Mutations in a minibinder designed against a bacterial histidinol-phosphatase

The starting design is a 63-residue minibinder that lays two helices against a helical surface of a bacterial histidinol-phosphatase. All binding outcomes here are predicted from computed models of the complex, and neither they nor the structures have been measured.

Target sequence: MQTPVENDLLDFAKAIAAEAASLTLQWFQSHDLRVDIKSDTTEVTDADKAVEEYLRTAIGKEFPHDTIIGEESENFSGESQRKWIIDPIDGTASFARGVPLYSSLLAMFDDSGPAIGIIHLPALNEFIAAGRGRGVSCSQLENSVSSVTKVSDSCISSSSFDTPWWPENSLLKIAASGAKTRTWGDGYGYFLVATGRIEAMVDPSLYTYDIAPMLTIIPECGGVISTWDGKSELVDKVGWVASNGLIHNDLLALLNN

Starting binder sequence: SRRRRRRLRAELREIARRHFLRGVKIIFKLSNSDDPDDRQAARALFIELYDQYVAELREIRRL

Predicted complex (target, then binder):
Amino acid sequence: MQTPVENDLLDFAKAIAAEAASLTLQWFQSHDLRVDIKSDTTEVTDADKAVEEYLRTAIGKEFPHDTIIGEESENFSGESQRKWIIDPIDGTASFARGVPLYSSLLAMFDDSGPAIGIIHLPALNEFIAAGRGRGVSCSQLENSVSSVTKVSDSCISSSSFDTPWWPENSLLKIAASGAKTRTWGDGYGYFLVATGRIEAMVDPSLYTYDIAPMLTIIPECGGVISTWDGKSELVDKVGWVASNGLIHNDLLALLNN
Amino acid sequence: SRRRRRRLRAELREIARRHFLRGVKIIFKLSNSDDPDDRQAARALFIELYDQYVAELREIRRL
Repeated sequence: MQTPVENDLLDFAKAIAAEAASLTLQWFQSHDLRVDIKSDTTEVTDADKAVEEYLRTAIGKEFPHDTIIGEESENFSGESQRKWIIDPIDGTASFARGVPLYSSLLAMFDDSGPAIGIIHLPALNEFIAAGRGRGVSCSQLENSVSSVTKVSDSCISSSSFDTPWWPENSLLKIAASGAKTRTWGDGYGYFLVATGRIEAMVDPSLYTYDIAPMLTIIPECGGVISTWDGKSELVDKVGWVASNGLIHNDLLALLNN
Repeated sequence: SRRRRRRLRAELREIARRHFLRGVKIIFKLSNSDDPDDRQAARALFIELYDQYVAELREIRRL
């Protein structure tokens, strides 16, 4: 049995993640940012920087020896066993286009592995936060995975089906499976699995900051998460599946042929 | 009353949050400067703004 994460630490993480994620709303669909240099990357970069800087400041003040890994700024290597992983805006294509499906992600790992995972969807006013051994707090009343048992009855989402990272045989197998597919992607897709709205989220290649919070969230919601070869090692540029668990092995078989 | 104090604290938190958010936007215009000294100053100002915000929230909580 794994040691539960401390309640005070989980409460701290939940508070700072909510504050940081709300910063995105200062830039989301802002006409002022559309005029500045006419660069979506610049506008998203400011919101990303603000969220990441807020979290780095908050964590650094409270835990000056913890390691902090982020998408936008140089990593800070600390001496403690706690590692915080930040993805300030997941789904930057949605954010840049004013589509409300972007998310802000925070995770914490300790000596026992994944300990805290948090998804905020600020434009939707939704969130889910999980602690190892503490269950979840969620904006939805339903905060557990679905009970669908067959891939052919399932809804499977991905961040995209048209990237070069998808093996063609995997796409053909999914298409032939009878499952319904959607592109409710990024952190939102994993939120949908966690709350039982879809059966699985599949991505063929992710960086660690894209998936890190799901390693706590999905199991605490009763689901299963693994790489395509069935492992749980946090490694960049590998494929991941998060599911209700009941279809997990069948889905891995389809993906791997 | 307890209800009145809850409402007052919520209003004060919203004022503090609004000031913080305004400051963040201004600071990040400075962080986009071509001058590396400006970018370093923006980081220092953010930390000061953050410390002020947290201190304000702590005072409000004590009411």

On the binder's first helix, F20, L21 and K25 cover target L23, Q26, W27 and Y54, while F28 rests on target K49, A50 and E53. On the second, F46 and Y50 flank target Y54, D51 forms a salt bridge with target K61, and Y53 hydrogen-bonds to target E19. Each variant is compared with the baseline, the best design up to that point. All mutations are in the binder.

The first variant combines S31->R, F46->W and Y50->F. S31 only grazes target K49, F46 lies on target E53 and Y54, and Y50 on target Y54, T57 and A58. The calculation favors this variant, which becomes the baseline. R31 forms a salt bridge with target E53, W46 adds a hydrogen bond to target T57, and F50 also contacts target K61. These gains may outweigh the hydrogen bonds lost by binder K25 and N32, but no single mutation can be credited.

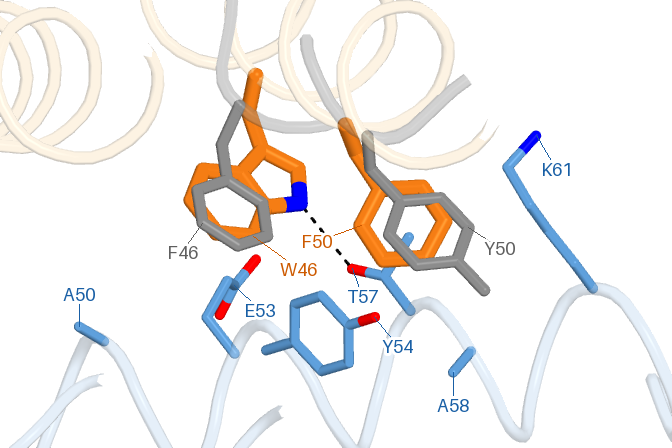
Y50->F and F46->W beside target E53, Y54, T57 and K61, with old side chains gray, new ones orange and target residues blue. Here and below, any dashes link polar atoms that lie close in one sampled model; the text follows the consensus of the predictions, so the two can differ.

V54->L lengthens a side chain that makes only marginal contact with target Y54. It ranks worse. Leucine makes no closer contact, and binder R17 loses its packing on target L23, so the extra bulk seems to offer nothing here.

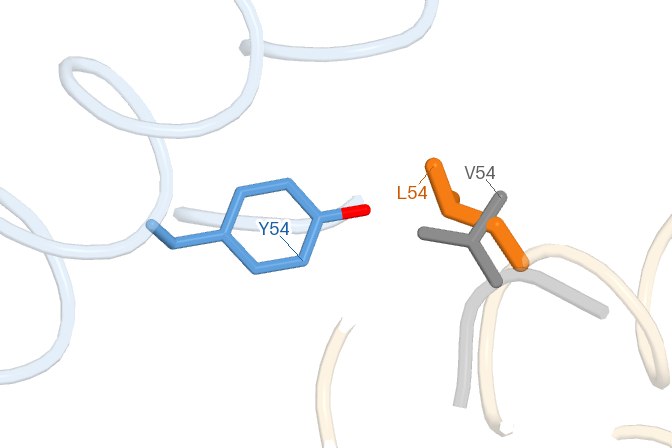
V54->L next to target Y54.

F28->V replaces a ring that, in the baseline, covers target D46, K49 and A50. The calculation strongly disfavors it. Valine just brushes D46, probably because it is too short to span the patch, and binder R17 loses its salt bridge to target E19.

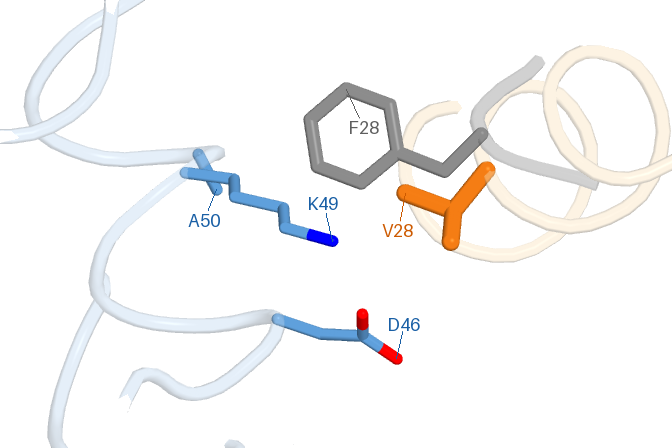
F28->V with target D46, K49 and A50.

F50->L exchanges the ring lying on target Y54, T57, A58 and K61 for a branched aliphatic group. This variant ranks far worse, and the model cannot place it reliably. Since leucine is also hydrophobic, the site likely needs the broad, flat face of a ring.

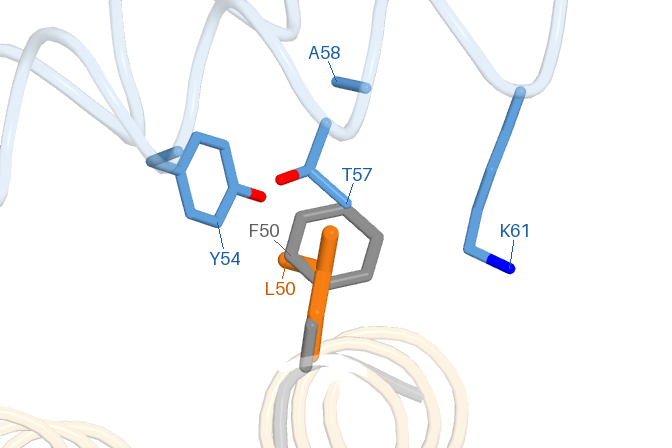
F50->L overlaid on the baseline pose, with target Y54, T57, A58 and K61.

R17->E, R18->E and F50->E come together. R17 pairs with target E19 and contacts target S22 and L23, R18 grazes target Q26, and F50 occupies the patch around target A58. The set is heavily disfavored and yields no dependable pose. Repulsion from E19 and a charge in place of the ring are both plausible causes.

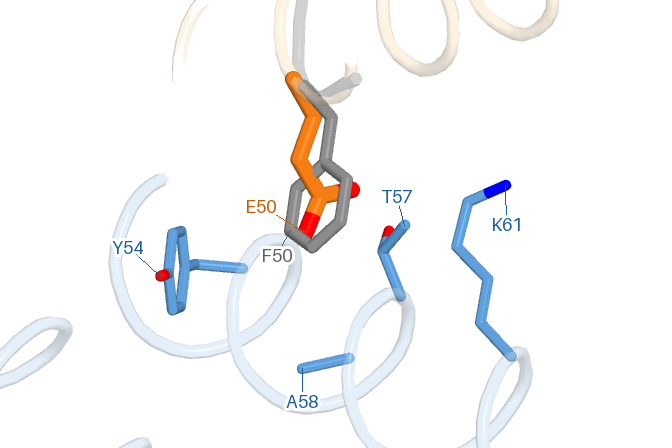
F50->E overlaid on the baseline pose, with target Y54, T57, A58 and K61.

L21->V shortens a residue that touches target L23, Q26 and W27. It ranks better and is carried forward. Valine keeps Q26 and W27 but gives up L23. A compact side chain may let the helix settle more comfortably, though the contacts alone do not explain the gain.

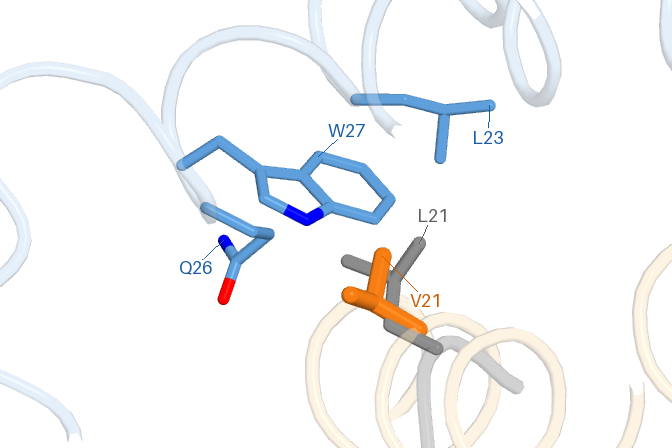
L21->V with target L23, Q26 and W27.

V24->I, W46->F and L57->E alter a faint contact with target A50, the ring that hydrogen-bonds to target T57, and a leucine resting on target E19. Together they rank far worse. I24 now packs against A50, but F46 cannot form the hydrogen bond and E57 makes no lasting contact. That lost bond, or an acid placed near E19, could account for the decline.

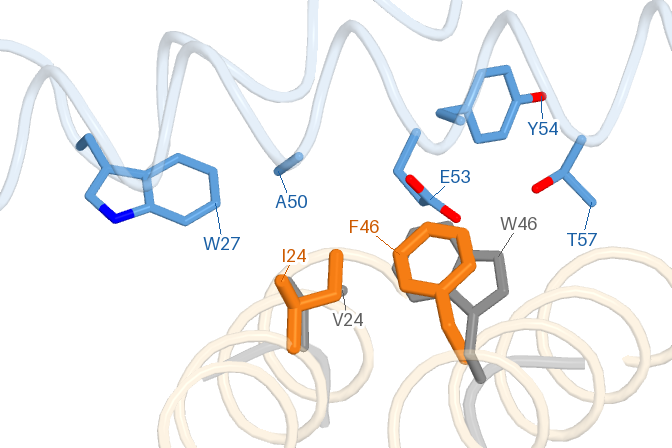
W46->F and V24->I with target W27, A50, E53, Y54 and T57.

The next variant carries V21->I, F28->V and F50->K. V21 sits on target Q26 and W27, F28 on the patch around target K49, and F50 on the one around target A58. The calculation disfavors it by a wide margin and finds no trustworthy placement. F28->V is already costly alone, and lysine removes another ring while bringing positive charge near target K61, so little can be inferred about I21.

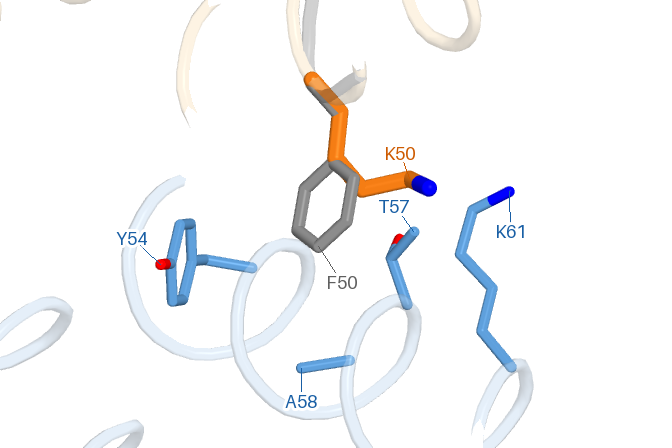
F50->K overlaid on the baseline pose, with target Y54, T57, A58 and K61.

F28->D, K29->A and W46->H change the ring beside target D46, a lysine with no persistent target contact, and the ring on target E53, Y54 and T57. This combination ranks far worse, with its position on the target unresolved. Aspartate near acidic D46 and a smaller ring at binder position 46 may both contribute.

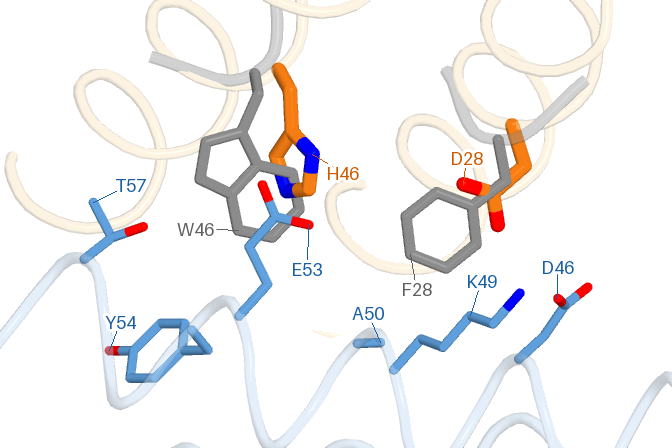
W46->H and F28->D overlaid on the baseline pose, with target D46, K49, E53, Y54 and T57.

E14->I, D51->F and Y53->F remove hydrogen bonds to target Q26 and E19 (from E14 and Y53) and the salt bridge to target K61 (from D51). The result is strongly disfavored. I14 hardly reaches Q26, F51 leans on K61 while binder F50 loses that contact, and F53 touches target E19, L23 and Y54. Nonpolar packing apparently does not replace these polar bonds as a group.

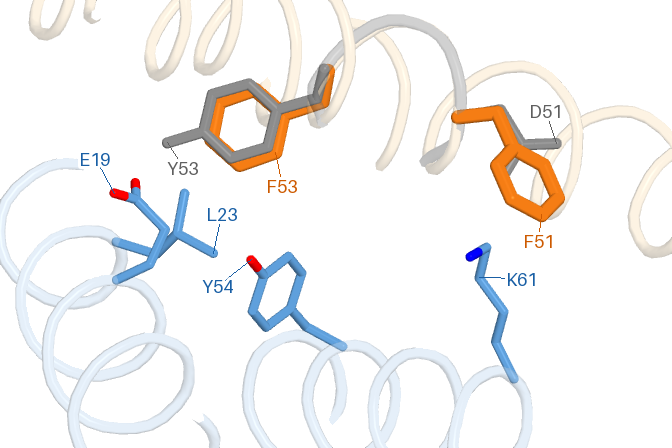
Y53->F and D51->F with target E19, L23, Y54 and K61.

W46->Y swaps the ring that lies on target E53 and Y54 and hydrogen-bonds to target T57. The ranking is essentially unchanged, and the baseline keeps W46. Tyrosine packs against E53 and T57 and hydrogen-bonds to the backbone of Y54, suggesting that either large ring with a donor group can serve.

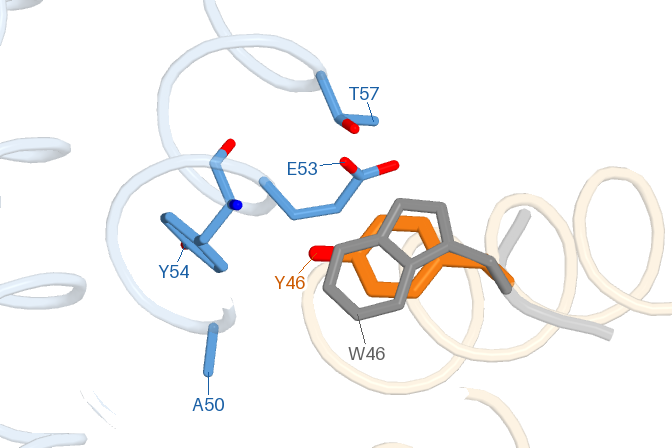
W46->Y with target A50, E53, Y54 and T57.

R17->Y replaces the arginine that pairs with target E19 and runs along target S22, L23 and Q26. It ranks far worse, and no reliable pose emerges. The position probably depends on a positive charge at the end of a long, flexible chain.

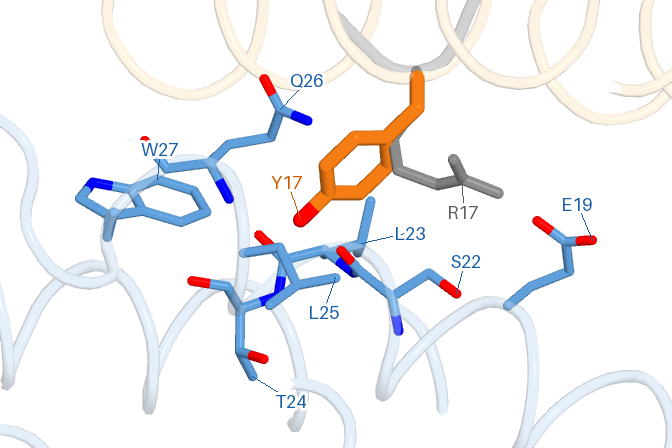
R17->Y overlaid on the baseline pose, with target E19, S22, L23 and Q26.

F28->A cuts the ring on target D46, K49 and A50 back to a methyl group. The calculation disfavors it. Alanine holds no stable contact, although binder V24 now meets target W27. Losing the ring likely explains the drop, but the contacts do not show why it is milder than with valine against the earlier baseline.

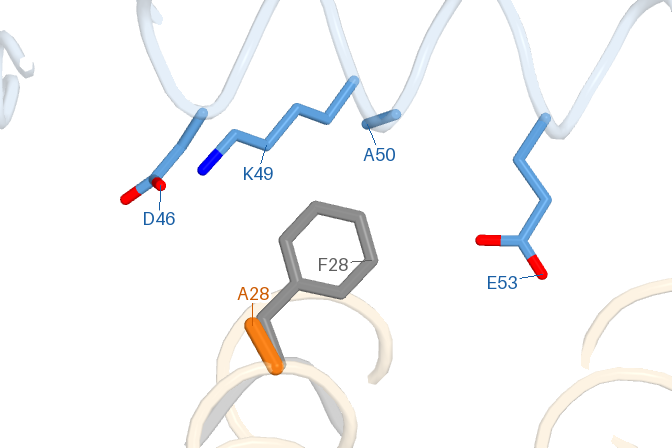
F28->A with target D46, K49, A50 and E53.

W46->S puts a small polar group in place of the ring on target E53, Y54 and T57. This ranks far worse. Serine hydrogen-bonds to E53 and T57 but provides no packing, and contacts shift along the binder's first helix, with F28 leaving target D46. Hydrogen bonding without a large ring appears insufficient.

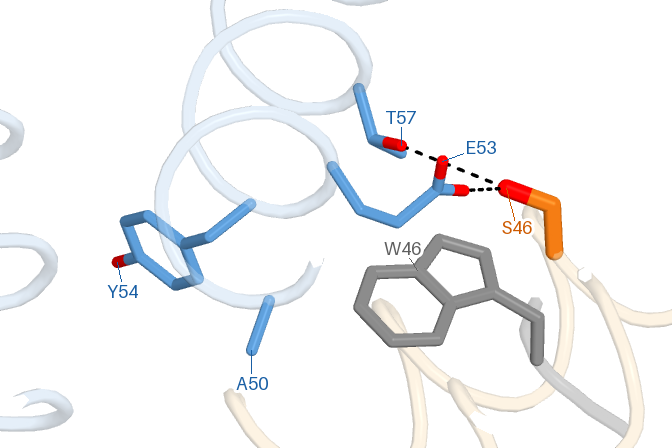
W46->S with target A50, E53, Y54 and T57.

E14->R, F20->W and D51->N affect the hydrogen bond to target Q26, the ring on target L23 and Y54, and the salt bridge to target K61. The variant is disfavored. W20 extends to target W27 and A50, but binder K25 loses W27 and binder W46 loses target Y54, which hints at crowding. R14 also finds no steady partner and N51 keeps only a hydrogen bond to K61, so the cause is uncertain.

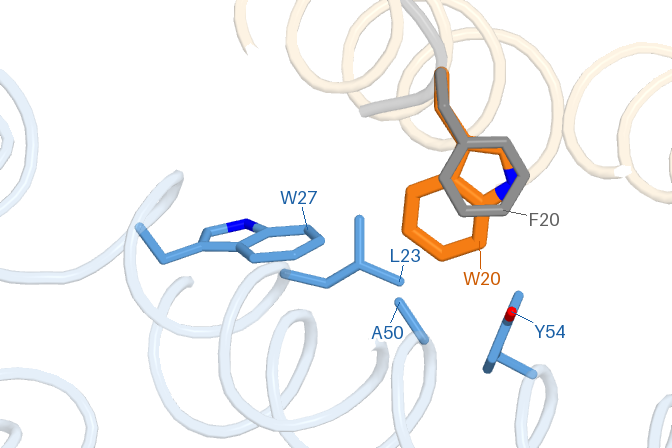
F20->W with target L23, W27, A50 and Y54.

L57->Y enlarges the residue resting on target E19. It ranks worse. Tyrosine scarcely touches E19, perhaps because its rigid ring fits this spot less well than leucine.

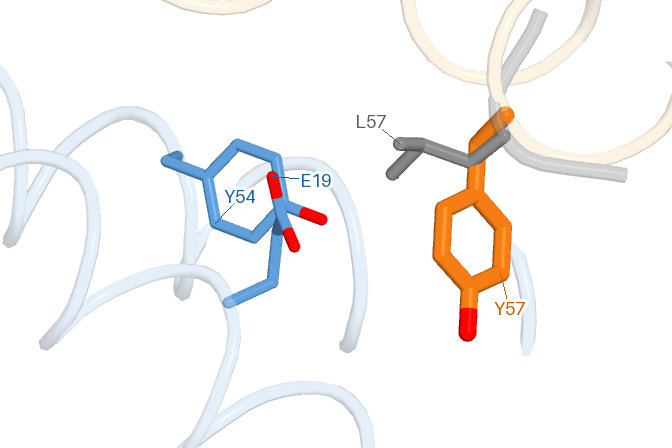
L57->Y with target E19 and Y54.

Y53->H changes a ring that hydrogen-bonds to target E19 and packs against target Y54. The calculation favors it, and it joins the baseline. Histidine keeps the bond to E19 without the Y54 contact. Its smaller ring may suit the acidic partner better, though the contacts leave this open.

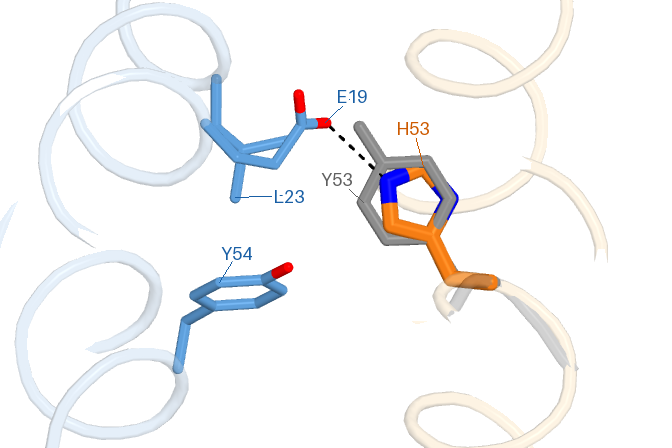
Y53->H with target E19, L23 and Y54.

This last variant is the best overall, carrying L21->V, S31->R, F46->W, Y50->F and Y53->H. It ranks far better than the starting design, and its interface is predicted with confidence.

Final binder sequence: SRRRRRRLRAELREIARRHFVRGVKIIFKLRNSDDPDDRQAARALWIELFDQHVAELREIRRL

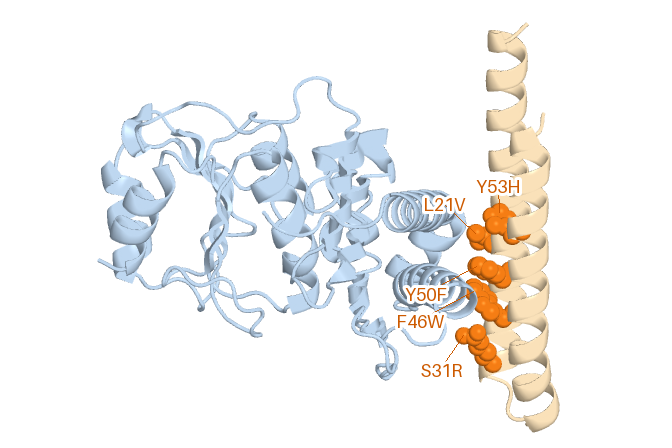
The final complex, with the target pale blue, the binder pale orange and side chains that differ from the start as orange spheres.

For this target, the predictions favor an interface carried by aromatic rings: phenylalanine at binder position 28 over target D46, K49 and A50, tryptophan or tyrosine at 46 beside target E53, Y54 and T57, and phenylalanine at 50 along target Y54, T57, A58 and K61. Around target E19 they favor arginine at binder position 17, histidine at 53 and leucine at 57, while compact valine suits 21, against target Q26 and W27. Binder F20, the salt bridges from binder R31 and D51, and the hydrogen bond from binder E14 are also retained, though none is tested alone. The predictions argue against shrinking or charging the rings at binder positions 28, 46 and 50, removing the positive charge at 17, adding bulk at 54 or 57, and trading the polar contacts wholesale for hydrophobic ones.